Side-chain changes in a minibinder against a phosphotriesterase-related protein

The target was this sequence from the phosphotriesterase-related protein of Mycoplasmoides pneumoniae: MDPPNVGRDVKRMVAIAEQLKGKLNIIMATGFHKAAFYDKGSSWLAQVPVNEIVPMLVAEIEEGMDLYNYSGPVVKRGKAKAGIIKAGTGYAAIDRLELKALEAVAITSITTGAPVLVHTQLGTMAYEAVQHLIDFGVNPRKI

The starting binder had 63 residues: SHIIIEVPKDSSAEEIARRVREAIAAAGHIEPEDLQMIEEDLETNEIILYFKGGNIVRVRLLN

Here is the predicted structure of the unmutated complex.
């Protein structure tokens, strides 16, 4: 099972920031990559309902990022918090898993006030992804 | 400023920080304390560091 940001190395990023500044007062990102990063049947995004995904994303914004990147039974949140929520789409289509991710991202943005950053393949689905977020209730100024 | 550095994929945080510090020192107008945000882009295999003034360091992780 991969964390919501598949393969993300929170510990290394936190350590880099601490080496540079000597203290940790930086912002990180939470959310999802495009659906191609997630197995459609077995991934966490595929299996966990939106109402259980959202609290985890909210916790990354309000409490801190898990230093173990959800790789074990223990969650240990460091001081670094997410300040933006990423959403991604594939080339020329938004599939069912990407739409689920967009819903989770939208609810998290509404709940926390954190902005959404939409990543697309060659810009092809940016309009559709933004429209889905607006339909889910996100303030367009937060996109 | 957009600065690109390349490091081995398994580089330590200490080595990456050293390379970033060298790169921003060479640029002359970016200080380590200006770091505002750090993220990882798994699609491009980069660690991206955002500094004040729109200055960005992209750390490309090489296989």

The binder's first helix lay against a target helix bearing I16, Q19 and L20. Its second strand paired with the backbone of target I27, and the following loop reached target H33, K34 and F37. All structures and outcomes here were computed, and binding was never measured. Each variant was compared with its parent, the best design up to that point.

1. A17→W, in the binder's first helix, ranked lower than the parent. Tryptophan touched target Q19 and L20 as alanine had, but binder V20 and P32 lost contact with that leucine, and binder R21 lost its hydrogen bond to target Q19. The large ring probably crowded its neighbours.

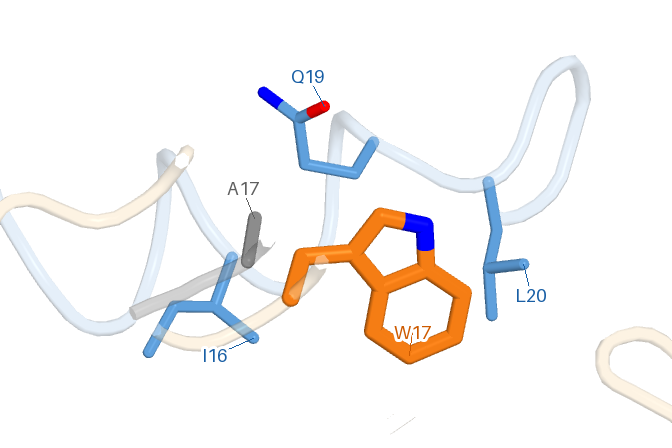
A17→W beside target I16, Q19 and L20, with the old side chain gray, the new one orange and target residues blue. Dashes in these pictures mark polar contacts in a single prediction; the discussion ignores those that don't recur across predictions.

2. P32→G + I38→K was predicted to destabilize the complex severely. The loop proline had rested on target L20, and the strand isoleucine among target M13, I16 and I26. No reliable placement emerged afterwards. Burying a charge in that hydrophobic patch was a plausible cause, though glycine may also have loosened the loop.

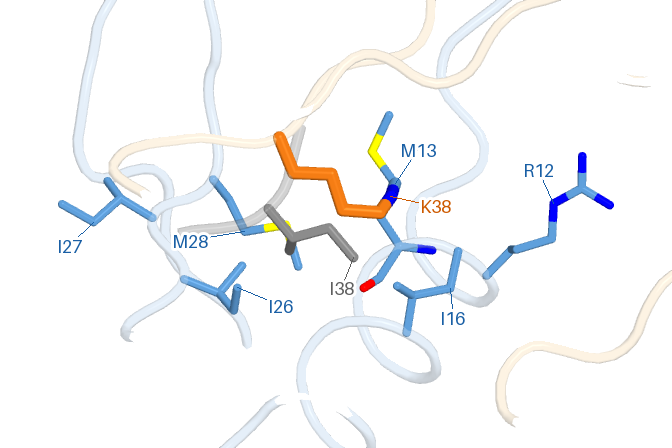
I38→K with target M13, I16, I26 and I27.

3. With E39→Y + L42→W, computed binding went down. Tyrosine traded the strand's salt bridge to target K86 for contact with target A29, I84 and L117. Tryptophan kept leucine's partners, reached target V6 and hydrogen-bonded to the target backbone at G7. The added contacts may not have repaid the lost charge pair.

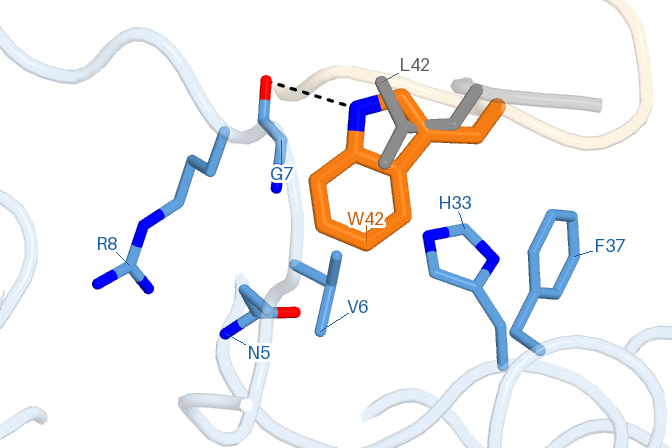
L42→W among target V6, G7, H33 and F37.

4. E33→R + Q36→M was predicted to diminish binding. Binder position 33 only grazed target K21 with either charge. Methionine lost the backbone hydrogen bond to target I27, and binder L35 no longer lay against target K21, suggesting that the start of the strand had loosened.

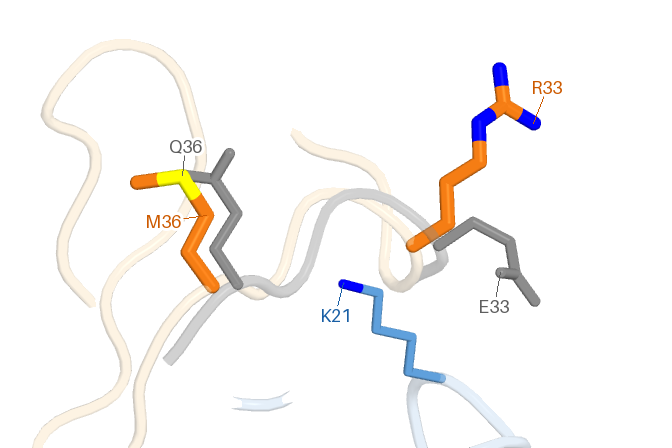
Q36→M and E33→R with target K21.

5. L42→E ranked lower. The loop leucine had touched target G7, H33 and F37. Glutamate hydrogen-bonded to target H33 and the R8 backbone but left F37, while binder E40 gained a salt bridge to target R12. In this parent, the polar gains apparently did not offset leaving the aromatic ring.

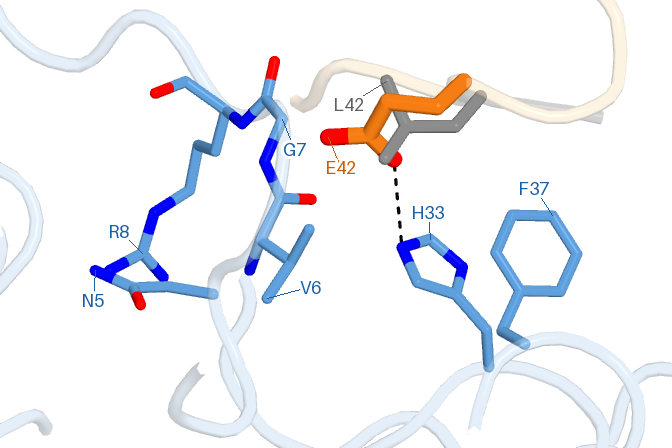
L42→E near target G7, R8, H33 and F37.

6. P32→W was predicted to destabilize the complex. Tryptophan still met target L20, but binder L35 slipped off target I26, and binder Q36 lost its backbone bond to target I27. The compact, rigid proline may have helped position the approach to the strand.

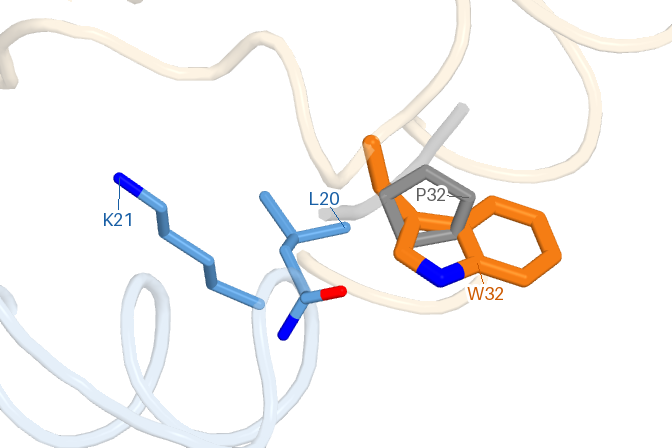
P32→W beside target L20 and K21.

7. Q36→E + I38→M was predicted to boost binding and became the parent. Both strand positions kept their backbone bonds to target I27. Methionine retained target M13, I16 and I26 and also reached A17. Its longer, flexible chain may have filled the patch better, although neither change was tested alone.

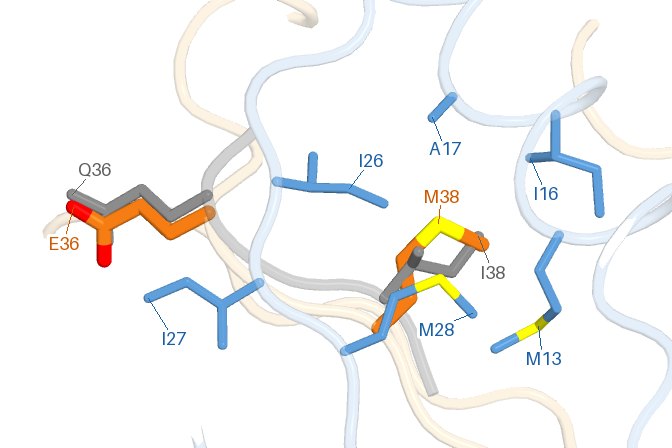
I38→M and Q36→E with target M13, I16, A17, I26 and I27.

8. E14→D left computed binding about the same, so the parent stayed. On the binder helix, aspartate replaced glutamate's contact with target Q19 by a hydrogen bond, and binder S11 regained a backbone bond to target R12. The exchange seemed roughly even.

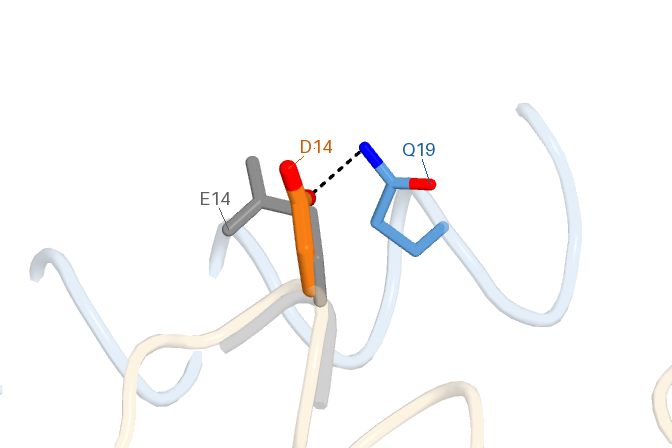
E14→D next to target Q19.

9. Computed binding fell with L35→D + E43→L. Binder L35 had nestled against target A17, K21 and I26, whereas aspartate turned to target N25 and I27, and nearby contacts rearranged. Leucine at 43 touched target F37 but gave up a salt bridge to K34 and a hydrogen bond to Q121. Either loop change could have been costly.

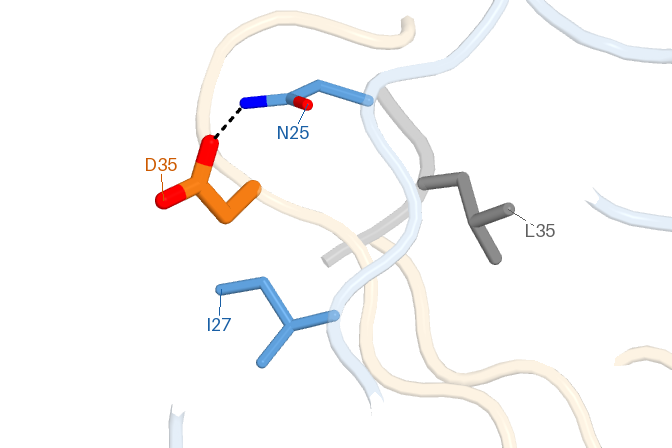
L35→D with target N25 and I27, the old binder laid onto the new pose.

10. E36→D + L61→S ranked below the parent. Aspartate preserved the backbone pairing with target I27. Serine, in the binder's fourth strand, lost a glancing contact with target R12, and binder K9 lost its backbone bond to that arginine. These small differences did not clearly explain the result.

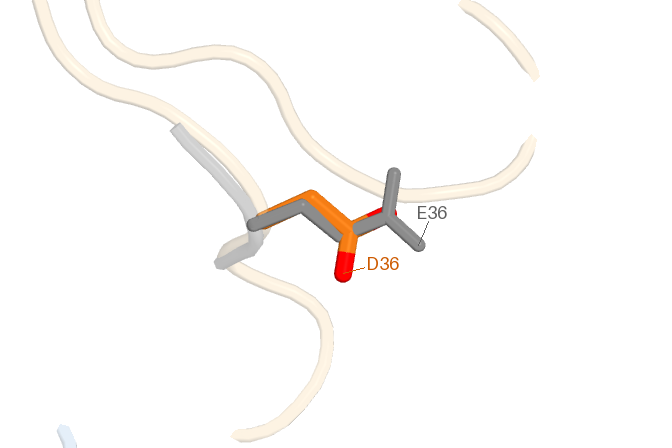
E36→D, with no target residue close enough to draw.

11. E14→R + M38→L was predicted to diminish binding sharply. Arginine scarcely reached target Q19, leucine lost methionine's contact with target A17, and binder E40 lost a backbone bond to target K86. Charge reversal or a poorer fit of the branched chain might have contributed, but the contacts hardly accounted for so large a drop.

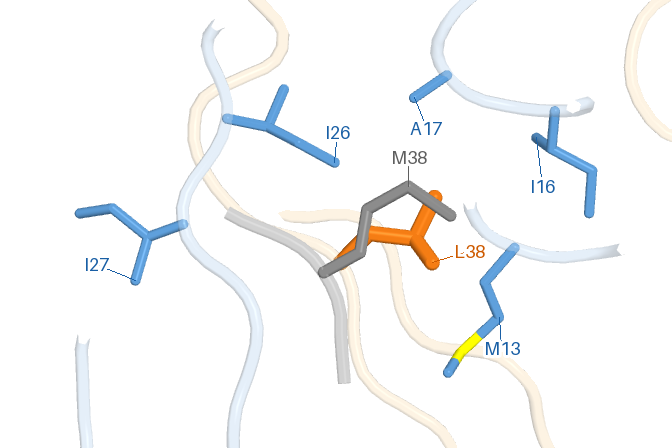
M38→L among target M13, I16, A17 and I26.

12. For E36→D + E39→Q, computed binding went down. Aspartate again held the backbone bond to target I27, but neutral glutamine merely brushed target K86, where glutamate had formed a salt bridge. That loss was a likely contributor, as in variant 3, though neither variant isolated it.

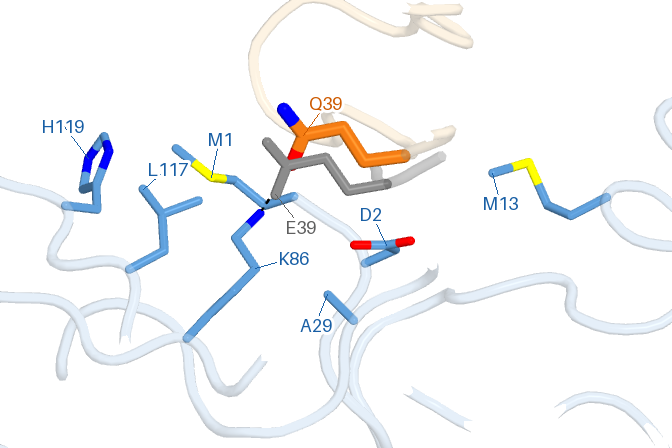
E39→Q with target M1, M13, K86 and H119.

13. A13→N + L49→H was predicted to destabilize the complex. Asparagine kept the helix against target A15 and I16 and added R12, which lost its bond to the binder's K9 backbone. Histidine, like leucine, lay at the fringe of target I16 and L20. Polar groups may have suited this hydrophobic surface less well.

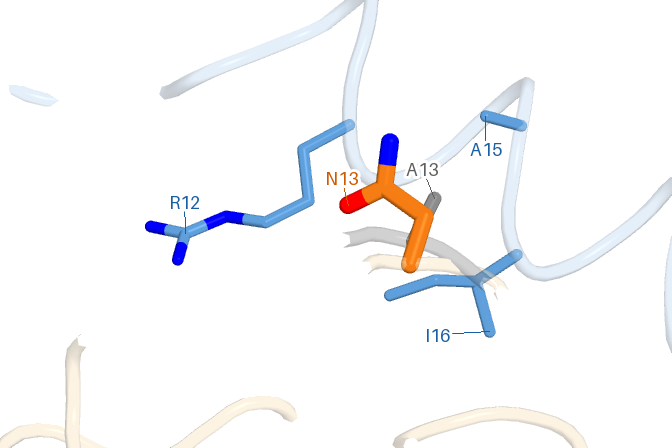
A13→N beside target R12, A15 and I16.

14. E14→N ranked lower. Asparagine stayed against target Q19 and added a hydrogen bond, while binder E40 lost contact with target R8. Since aspartate had made a similar bond without penalty, the negative charge may have mattered more than the bond.

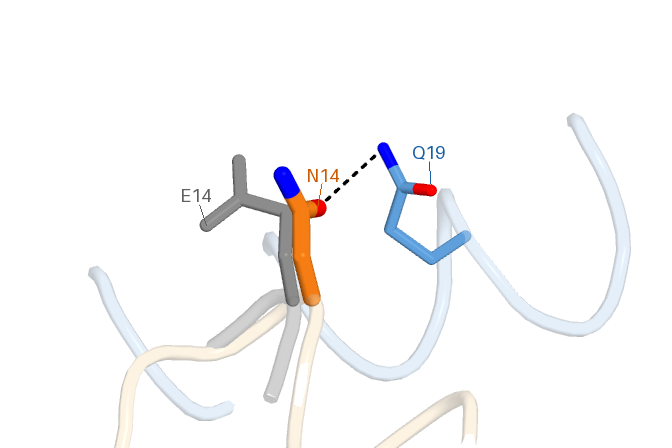
E14→N next to target Q19.

15. With A13→Q + M38→Y, computed binding dropped steeply. Alanine had fitted against target A15 and I16, and methionine into the patch around target M13 and I26. The binder could no longer be placed with confidence, perhaps because one or both bulkier residues lacked room.

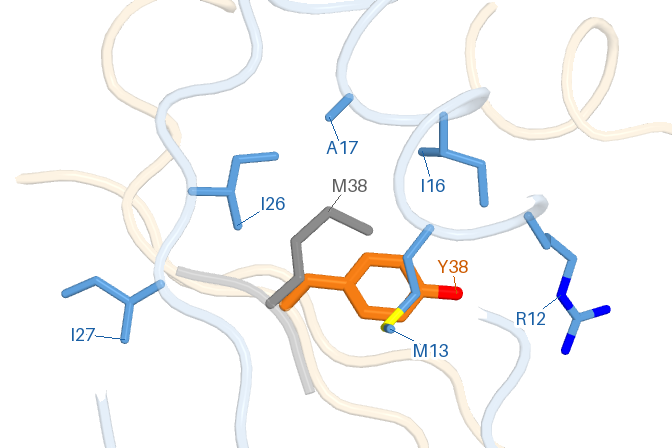
M38→Y with target M13, I16, A17 and I26.

16. E40→F was predicted to stabilize the complex and was carried forward. Glutamate had touched target R8 and M13 and hydrogen-bonded to the D9 backbone. Phenylalanine instead lay along target G7 and R8, keeping the strand's backbone bond to target K86. Its flat ring plausibly covered this loop without the cost of stripping water from a charge.

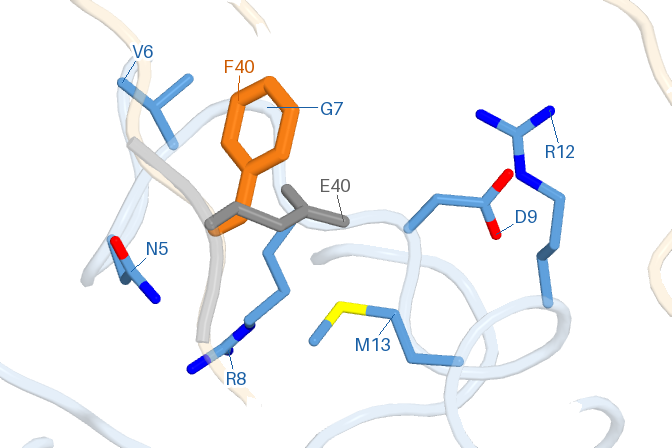
E40→F near target G7, R8, D9 and M13.

17. P8→K + L42→E ranked higher and became the parent. Binder position 8 made no lasting target contact before or after. Unlike in variant 5, glutamate stayed against target F37 as well as H33, and it hydrogen-bonded to target Y38 and the N5 and V6 backbones. Binder D41 also gained a bond to target H33. The neighbouring binder F40 may have enabled this arrangement, though lysine could have contributed too.

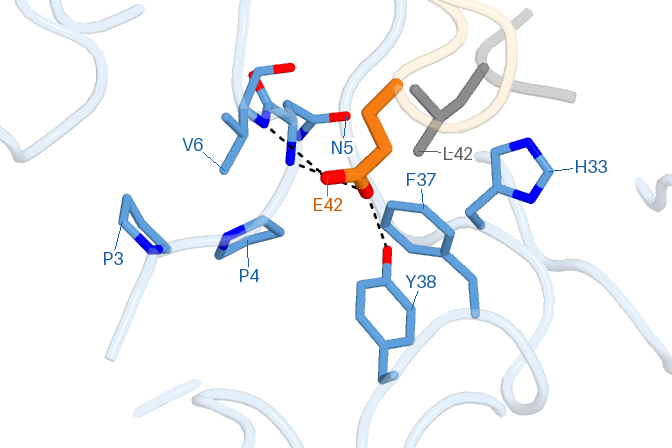
L42→E among target N5, V6, H33, F37 and Y38.

18. M37→W + E42→F was predicted to diminish binding. Tryptophan met target I27 and I84 just as methionine had. Phenylalanine kept target H33 and F37 but could not reproduce the hydrogen bonds to target N5, V6 and Y38, which seemed the likelier cost.

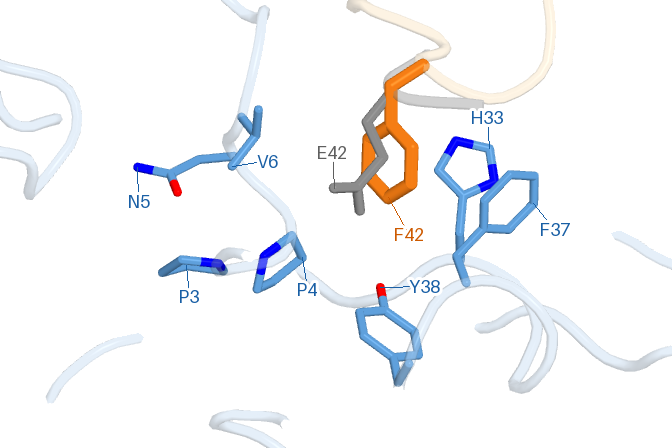
E42→F among target N5, V6, H33, F37 and Y38.

The best design was variant 17, which carried P8→K + Q36→E + I38→M + E40→F + L42→E. It ranked far higher than the start and had a confidently predicted interface: SHIIIEVKKDSSAEEIARRVREAIAAAGHIEPEDLEMMEFDEETNEIILYFKGGNIVRVRLLN

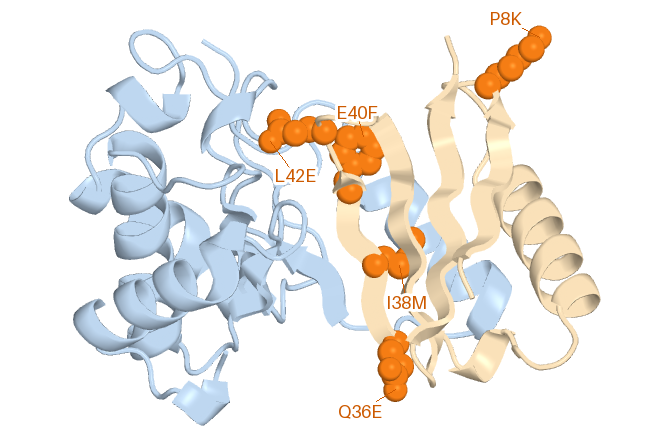
The whole final complex, with the target pale blue, the binder pale orange and side chains that differ from the start as orange spheres.

Against this target, the predictions favored a binder strand paired with target I27 through positions 36 and 38. Methionine at 38, introduced alongside glutamate at 36, suited the hydrophobic patch of target M13, I16, A17 and I26. They also favored glutamate at binder 39 facing target K86, and phenylalanine at 40 over target G7 and R8. Glutamate at binder 42 was favored only in the later background, where it combined hydrogen bonds with contact to target F37.

Around that strand, the preferred binder kept small residues at 13 and 17, an acid at 14, proline at 32, leucine at 35, and glutamate at 43 opposite target K34. Although paired changes left individual causes uncertain, the predictions argued against adding bulk beside the target helix, removing the salt bridges to its lysines, or putting lysine, tyrosine or even leucine at binder 38.